Single mutations in a nanobody designed against ribosomal silencing factor RsfS

The target, RsfS from Pseudomonadota: MQGTELQQFIIDQLDDAKAEDIITIDVQGKSSITDQMIICTGTSSRHLMSVADRLIEACRKNGLMPLGVEGQGISDWIVVDLGDAIVHIMQDESRRMYELEKLWS

The starting nanobody (VHH): EVQLVESGGGLVQPGGSLRLSCAASGFLFGVYIMSWVRQAPGKGLEWIGRIINEVGIYYNPSLKSLVTISRDNSKNTLYLQMNSLRAEDTATYYCARERLGGPRPPGDLDGLDYWGQGTTVTVSS

Structure prediction before any mutation:
Amino acid sequence: MQGTELQQFIIDQLDDAKAEDIITIDVQGKSSITDQMIICTGTSSRHLMSVADRLIEACRKNGLMPLGVEGQGISDWIVVDLGDAIVHIMQDESRRMYELEKLWS
Amino acid sequence: EVQLVESGGGLVQPGGSLRLSCAASGFLFGVYIMSWVRQAPGKGLEWIGRIINEVGIYYNPSLKSLVTISRDNSKNTLYLQMNSLRAEDTATYYCARERLGGPRPPGDLDGLDYWGQGTTVTVSS
């Protein structure tokens, strides 16, 4: 699973977990670590953890092993590295502060 | 375990240039915000700048003309290029990782959760 198929799979999982404001950024040829970034918002640390856990489980069920996960625990920013895509799950304050989508636009 | 190891320090003449390196291991280097910080003898810590992803680079305004921060994610390495060095730039230079969470403005050192041991730069004729 890769490219647009991977992107839609991730979006579907994030949407099912009730993540908000889901966006995608094509960084192919711009980033050295991934082809796309998917950014979404959660409403609490607990919600962020739930979104991440559900995404990871769905990936595992479909033979997609995450390369790594950072920020789990009590956090307002969790990152799931799927190789061809990196998923940023953030609370609104952190998302506005760091403006990742603006950095790559 | 998270490790940050700085290198490239040494003695340099006034007006000279120096490039410092920071080798990172034990974490997903490319997704973390990384910072450089220095401490001159007998002084407090001074934030130099940070790099977000590969493109968001922010500097201490008082040092902006002196330094350039870059990273090579394929080598898990952070760089600090310093030019036109003066005696007042003599310091121990630290590489540090910014934790994910608790959003903090540029220059806030409390957000730096892992530090290297530092590398010493001496600017002297």

The site on RsfS combines strand residues, including Glu70, Trp77, Val79 and Ile86, with helical residues such as Met97, Tyr98, Leu103 and Trp104. Target loops add the polar Ser31, Ser32 and Asp76. Numbering is sequential along each chain and follows no antibody scheme. All structures and outcomes here are computed predictions, and none comes from an experiment. Each mutant is made from the running best, initially the starting nanobody, and compared with it.

1. p.Leu28Ile in CDR1 is strongly disfavored by the calculation. Like leucine, isoleucine lies against target Gly68 and Glu70 and makes a backbone hydrogen bond to Glu70. The losses appear elsewhere: binder Val55 leaves target Trp104, and binder Pro103 leaves target Ser94 and Tyr98. Branching nearer the backbone may shift how the nanobody sits, but the local contacts do not explain the penalty.

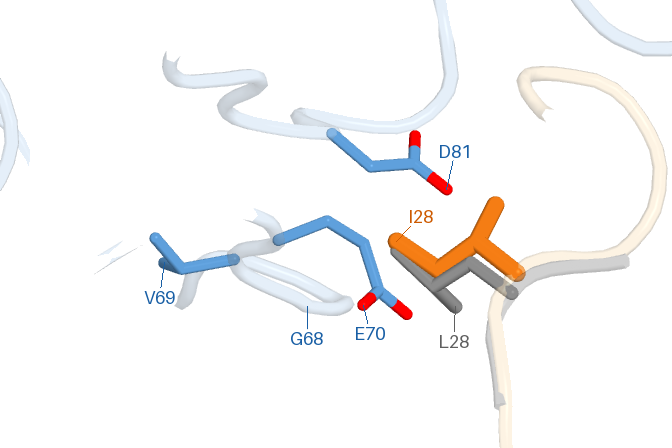
The p.Leu28Ile mutation, with the old side chain in gray, the new one in orange, and target Gly68, Val69, Glu70 and Asp81 in blue. Dashes in these pictures mark polar contacts in a single prediction; the text goes by what most predictions agree on, which may be fewer bonds.

2. p.Val31Phe, also in CDR1, is a large predicted loss. Valine rests on the hydrophobic strand residues Val79 and Ile86 of the target. The mutant cannot be placed reliably, so there are no new contacts to compare, although the ring may simply be too big for this spot.

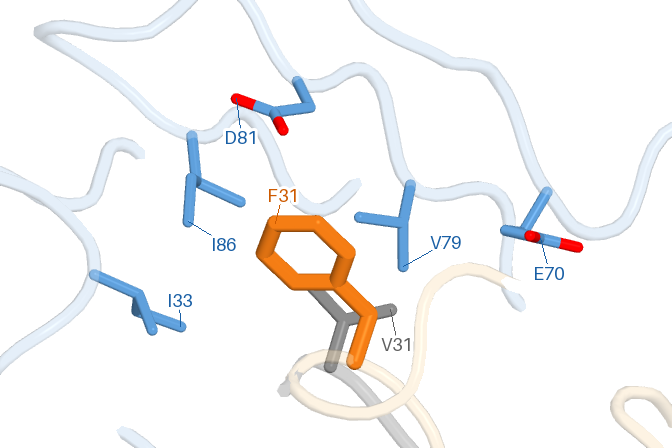
The p.Val31Phe mutation with target Val79, Asp81 and Ile86.

3. p.Asn53Phe in CDR2 is predicted to stabilize the complex. Asparagine touches only target Trp104, to which it hydrogen-bonds. Phenylalanine gives up that bond but stays against Trp104 and reaches target Met37, His88, Leu100 and Leu103. Filling this mostly nonpolar pocket probably outweighs both the bond and a lost contact between binder Glu54 and target Trp104. Phe53 is carried forward.

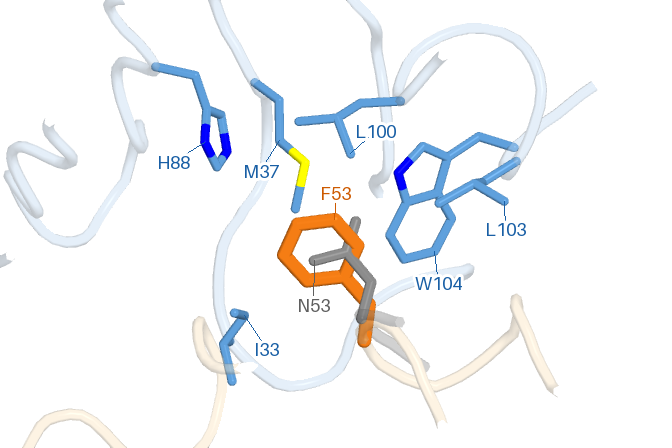
The p.Asn53Phe mutation among target Met37, His88, Leu100, Leu103 and Trp104.

4. p.Val55Gly in CDR2 is expected to reduce affinity sharply. Valine covers target Leu103 and Trp104, whereas glycine only grazes Leu103. Binder Phe53 trades target Met37 for Trp77, and framework Asn73 loses its hydrogen bond to target Ser32. Removing the side chain likely exposes hydrophobic surface and loosens the loop.

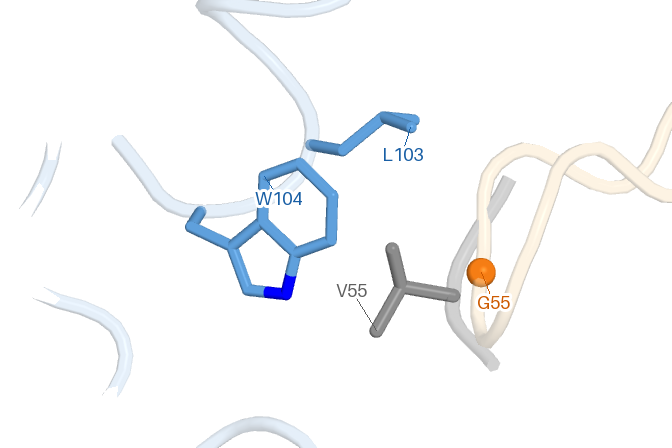
The p.Val55Gly mutation beside target Leu103 and Trp104.

5. p.Gly102Leu in CDR3 is about level by the score. Either residue hydrogen-bonds to target Asp76 through its backbone, and the added side chain finds no partner, which may be why little changes. The running best keeps glycine.

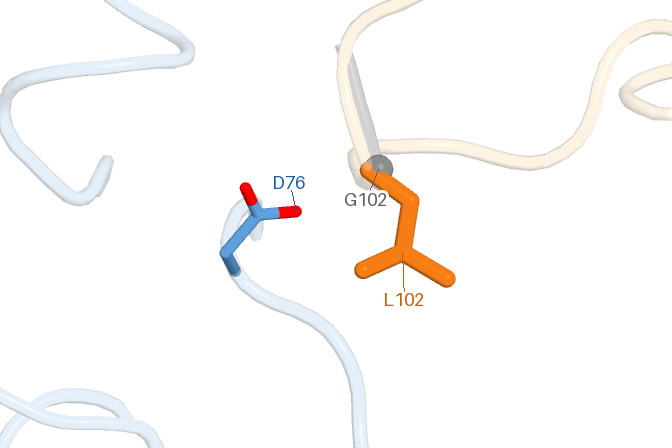
The p.Gly102Leu mutation next to target Asp76.

6. With p.Glu54Ile in CDR2, the mutant is far inferior by the score. Glutamate hydrogen-bonds to target Ser31 and Ser32, including the Ser32 backbone. An isoleucine side chain cannot accept such bonds, and this one merely brushes target Lys30. The serine loop appears to need a polar partner.

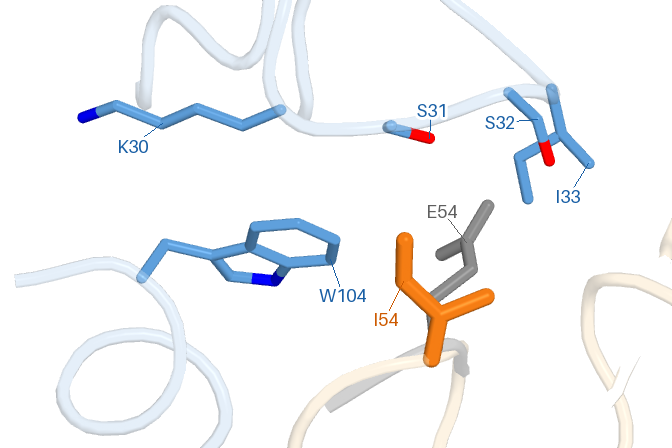
The p.Glu54Ile mutation with target Lys30, Ser31 and Ser32.

7. p.Leu28Arg is predicted to destabilize the complex substantially. Arginine retains leucine's contacts with target Gly68 and Glu70 and adds a salt bridge to target Asp81, so the contacts alone do not account for the result. One possibility is that desolvating and ordering a long charged side chain costs more than the bridge returns.

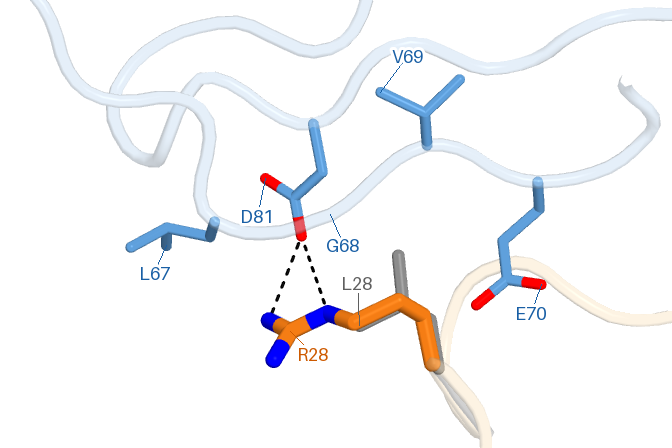
The p.Leu28Arg mutation near target Gly68, Glu70 and Asp81.

8. p.Leu100Ser in CDR3 brings a large predicted loss. The binder's leucine lies across target Glu70 and Trp77. Serine still meets Trp77 and forms a hydrogen bond to target Asp76, but no longer reaches Glu70. The new bond seems a poor exchange for nonpolar bulk over the strands.

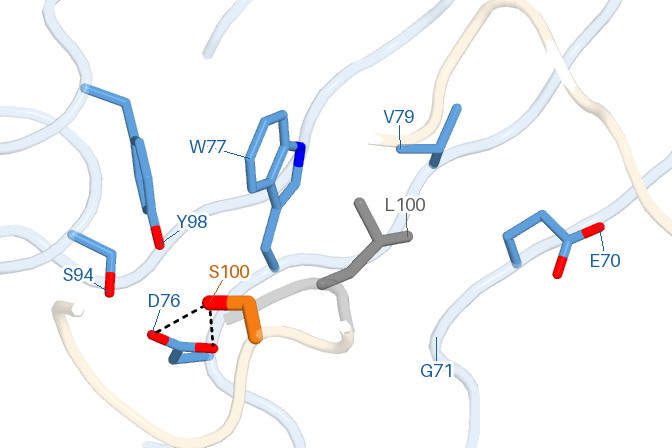
The p.Leu100Ser mutation with target Glu70, Asp76 and Trp77.

9. p.Val31Leu is disfavored by the calculation. Leucine meets target Val79 and Ile86 just as valine does. Elsewhere, binder Leu100 picks up target Gly71, while binder Phe53 loses target Leu103. This suggests that even one extra carbon here nudges the other loops.

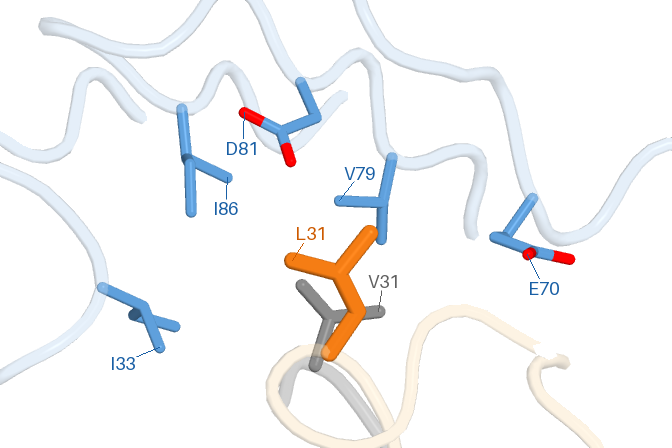
The p.Val31Leu mutation beside target Val79 and Ile86.

10. p.Val31His is expected to reduce affinity greatly. Histidine keeps valine's partners and also touches and hydrogen-bonds to target Asp81. However, binder Phe53 exchanges target Met37 and Leu103 for Trp77, and the bond from binder Asn73 to target Ser32 disappears. Phenylalanine, leucine and histidine are all larger than valine, so limited room is a plausible common cause.

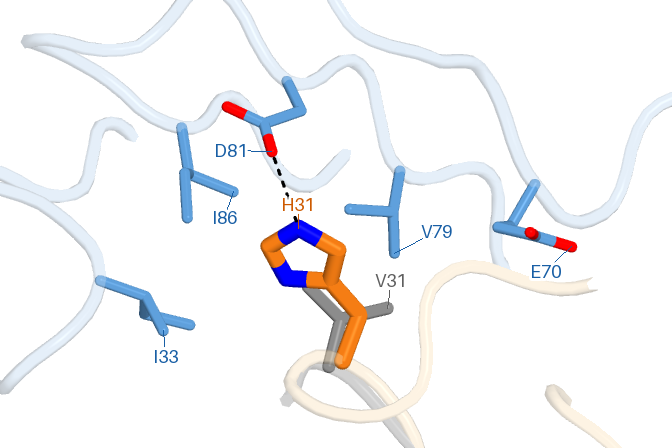
The p.Val31His mutation with target Val79, Asp81 and Ile86.

11. p.Leu28Trp is markedly inferior by the score. Tryptophan still touches target Glu70 but lacks leucine's backbone hydrogen bond to it and the contact with target Gly68. Binder Phe53 also swaps target Leu103 for target Ile33. Given the isoleucine and arginine results, this position seems sensitive to leucine's particular shape.

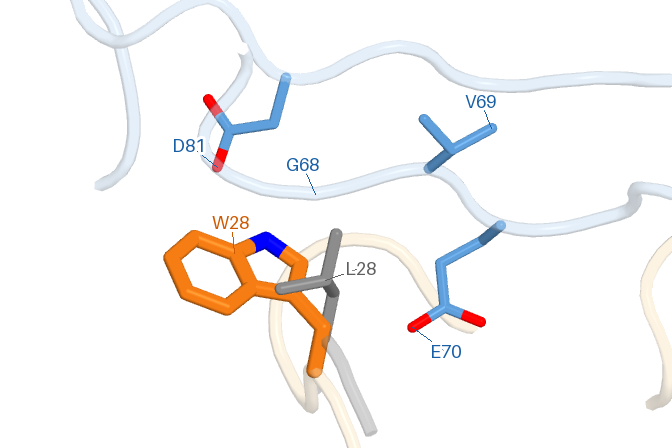
The p.Leu28Trp mutation near target Gly68, Val69 and Glu70.

12. p.Pro103Trp in CDR3 is a large predicted gain. Proline sits against target Glu93, Ser94 and Met97, whereas tryptophan lies on Met97 and Tyr98. Binder Gly101 gains a backbone hydrogen bond to target Tyr98 as binder Glu98 loses its own, and binder Ile33 parts from target Trp77. A broad indole suits methionine and tyrosine neighbors, though removing proline's backbone constraint may also help. This mutant, with Phe53 and Trp103, becomes the running best.

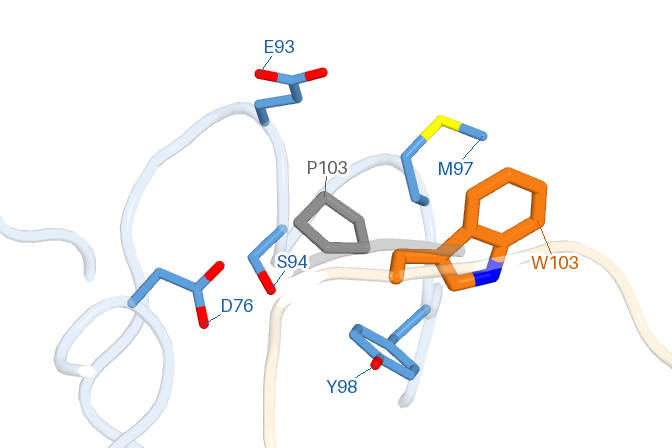
The p.Pro103Trp mutation with target Glu93, Ser94, Met97 and Tyr98.

13. p.Phe53Asn, which restores the starting residue, is predicted to destabilize the complex. Asparagine recovers its hydrogen bond to target Trp104 but abandons target Met37, His88, Leu100 and Leu103. Renewed contacts of binder Ile33 with target Trp77, and of binder Glu54 with target Ser32 and Trp104, do not compensate. The predicted benefit of Phe53 therefore persists alongside binder Trp103.

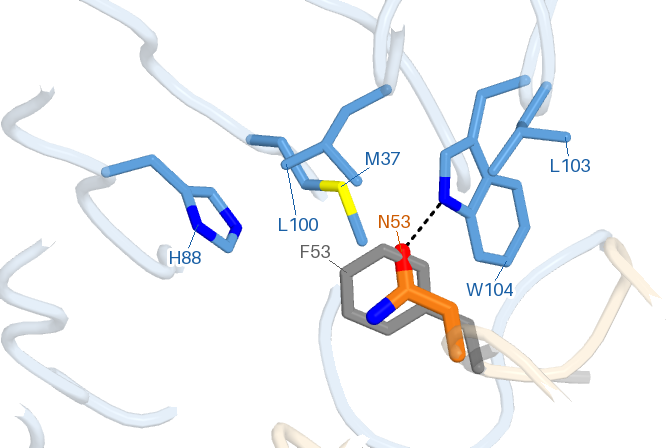
The p.Phe53Asn mutation among target Met37, His88, Leu100, Leu103 and Trp104.

14. p.Gly101Asp in CDR3 is heavily disfavored by the calculation. Aspartate touches target Ile74 in place of glycine's backbone hydrogen bond to target Tyr98, and binder Gly102 loses its bond to target Asp76. New backbone bonds link binder Trp103 to target Ser94 and binder Arg104 to target Tyr98, and binder Ile33 regains target Trp77. The loop apparently rearranges, perhaps because its earlier shape needs glycine or because Asp76 repels the new charge.

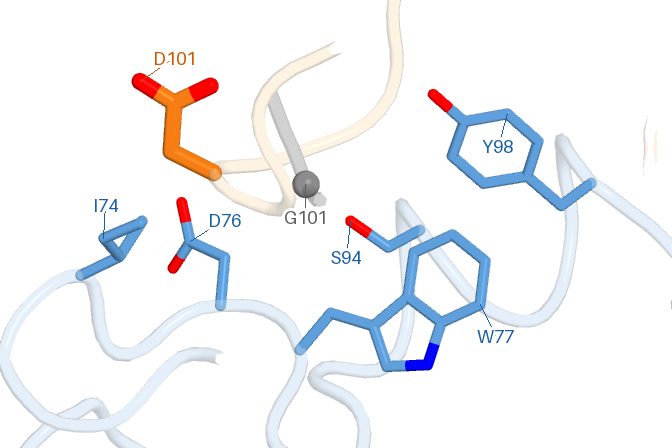
The p.Gly101Asp mutation with target Ile74, Asp76 and Tyr98.

15. For p.Phe53Val, the predicted loss is large. Of the target pocket that phenylalanine fills, valine reaches only Trp104. Target Tyr98 switches its hydrogen bond from binder Gly101 back to Glu98, while binder Ile33 and Glu54 regain target Trp77 and Trp104, respectively. Hydrophobic character without the ring's reach seems insufficient.

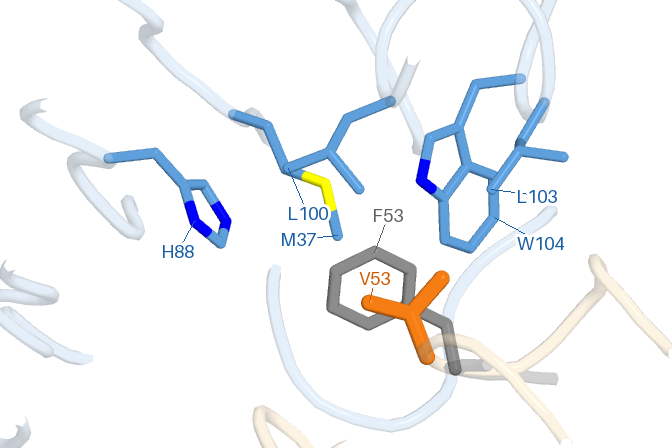
The p.Phe53Val mutation with target Met37, His88, Leu100, Leu103 and Trp104.

16. p.Tyr58Ile in CDR2 is essentially neutral in the calculation. Tyrosine only skims target Leu103, and isoleucine makes no lasting contact with the target, consistent with a position at the edge of the interface. Tyrosine is retained.

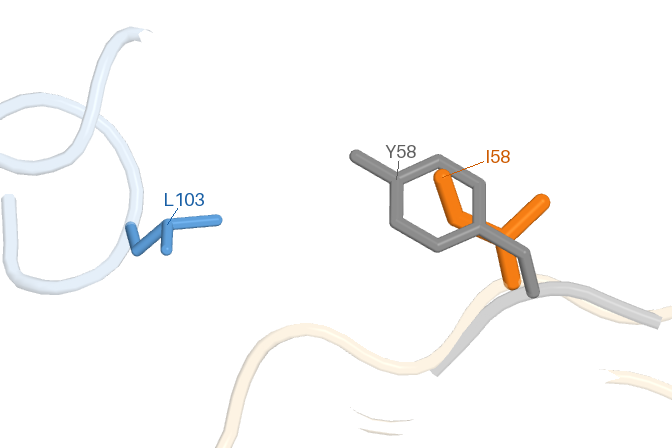
The p.Tyr58Ile mutation and target Leu103.

The best design overall is mutant 12, carrying p.Asn53Phe and p.Pro103Trp. It is far superior to the start by the score, and its interface is predicted with confidence.

Its sequence: EVQLVESGGGLVQPGGSLRLSCAASGFLFGVYIMSWVRQAPGKGLEWIGRIIFEVGIYYNPSLKSLVTISRDNSKNTLYLQMNSLRAEDTATYYCARERLGGWRPPGDLDGLDYWGQGTTVTVSS

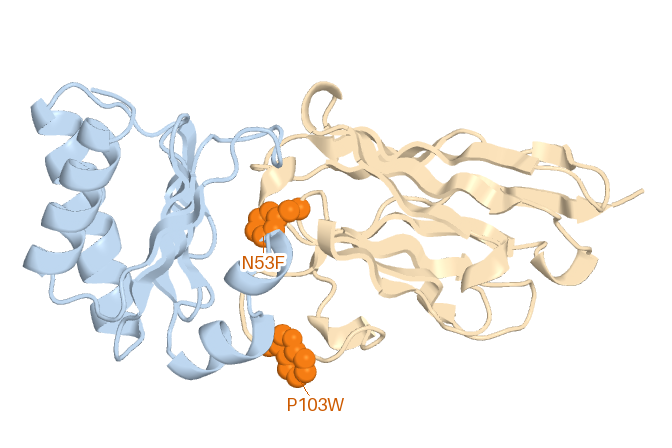
The whole final complex, with the target in pale blue, the binder in pale orange, and the side chains changed by p.Asn53Phe and p.Pro103Trp as orange spheres.

Against this face of RsfS, the predictions favor aromatic side chains at two binder positions: phenylalanine at 53, in the pocket by target Met37 and Trp104, and tryptophan at 103, against target Met97 and Tyr98. Around these they favor closely fitting aliphatic residues, with binder Leu28, Val31 and Leu100 on the strands and Val55 over target Leu103 and Trp104. They also prefer a hydrogen-bonding glutamate at binder position 54, facing the serine loop, and glycine at 101. Binder positions 58 and 102 each tolerate the one substitution tried. The predictions argue against enlarging residue 31, reshaping 28, shrinking 53, 55 or 100, or giving up a good nonpolar fit for an extra hydrogen bond or salt bridge.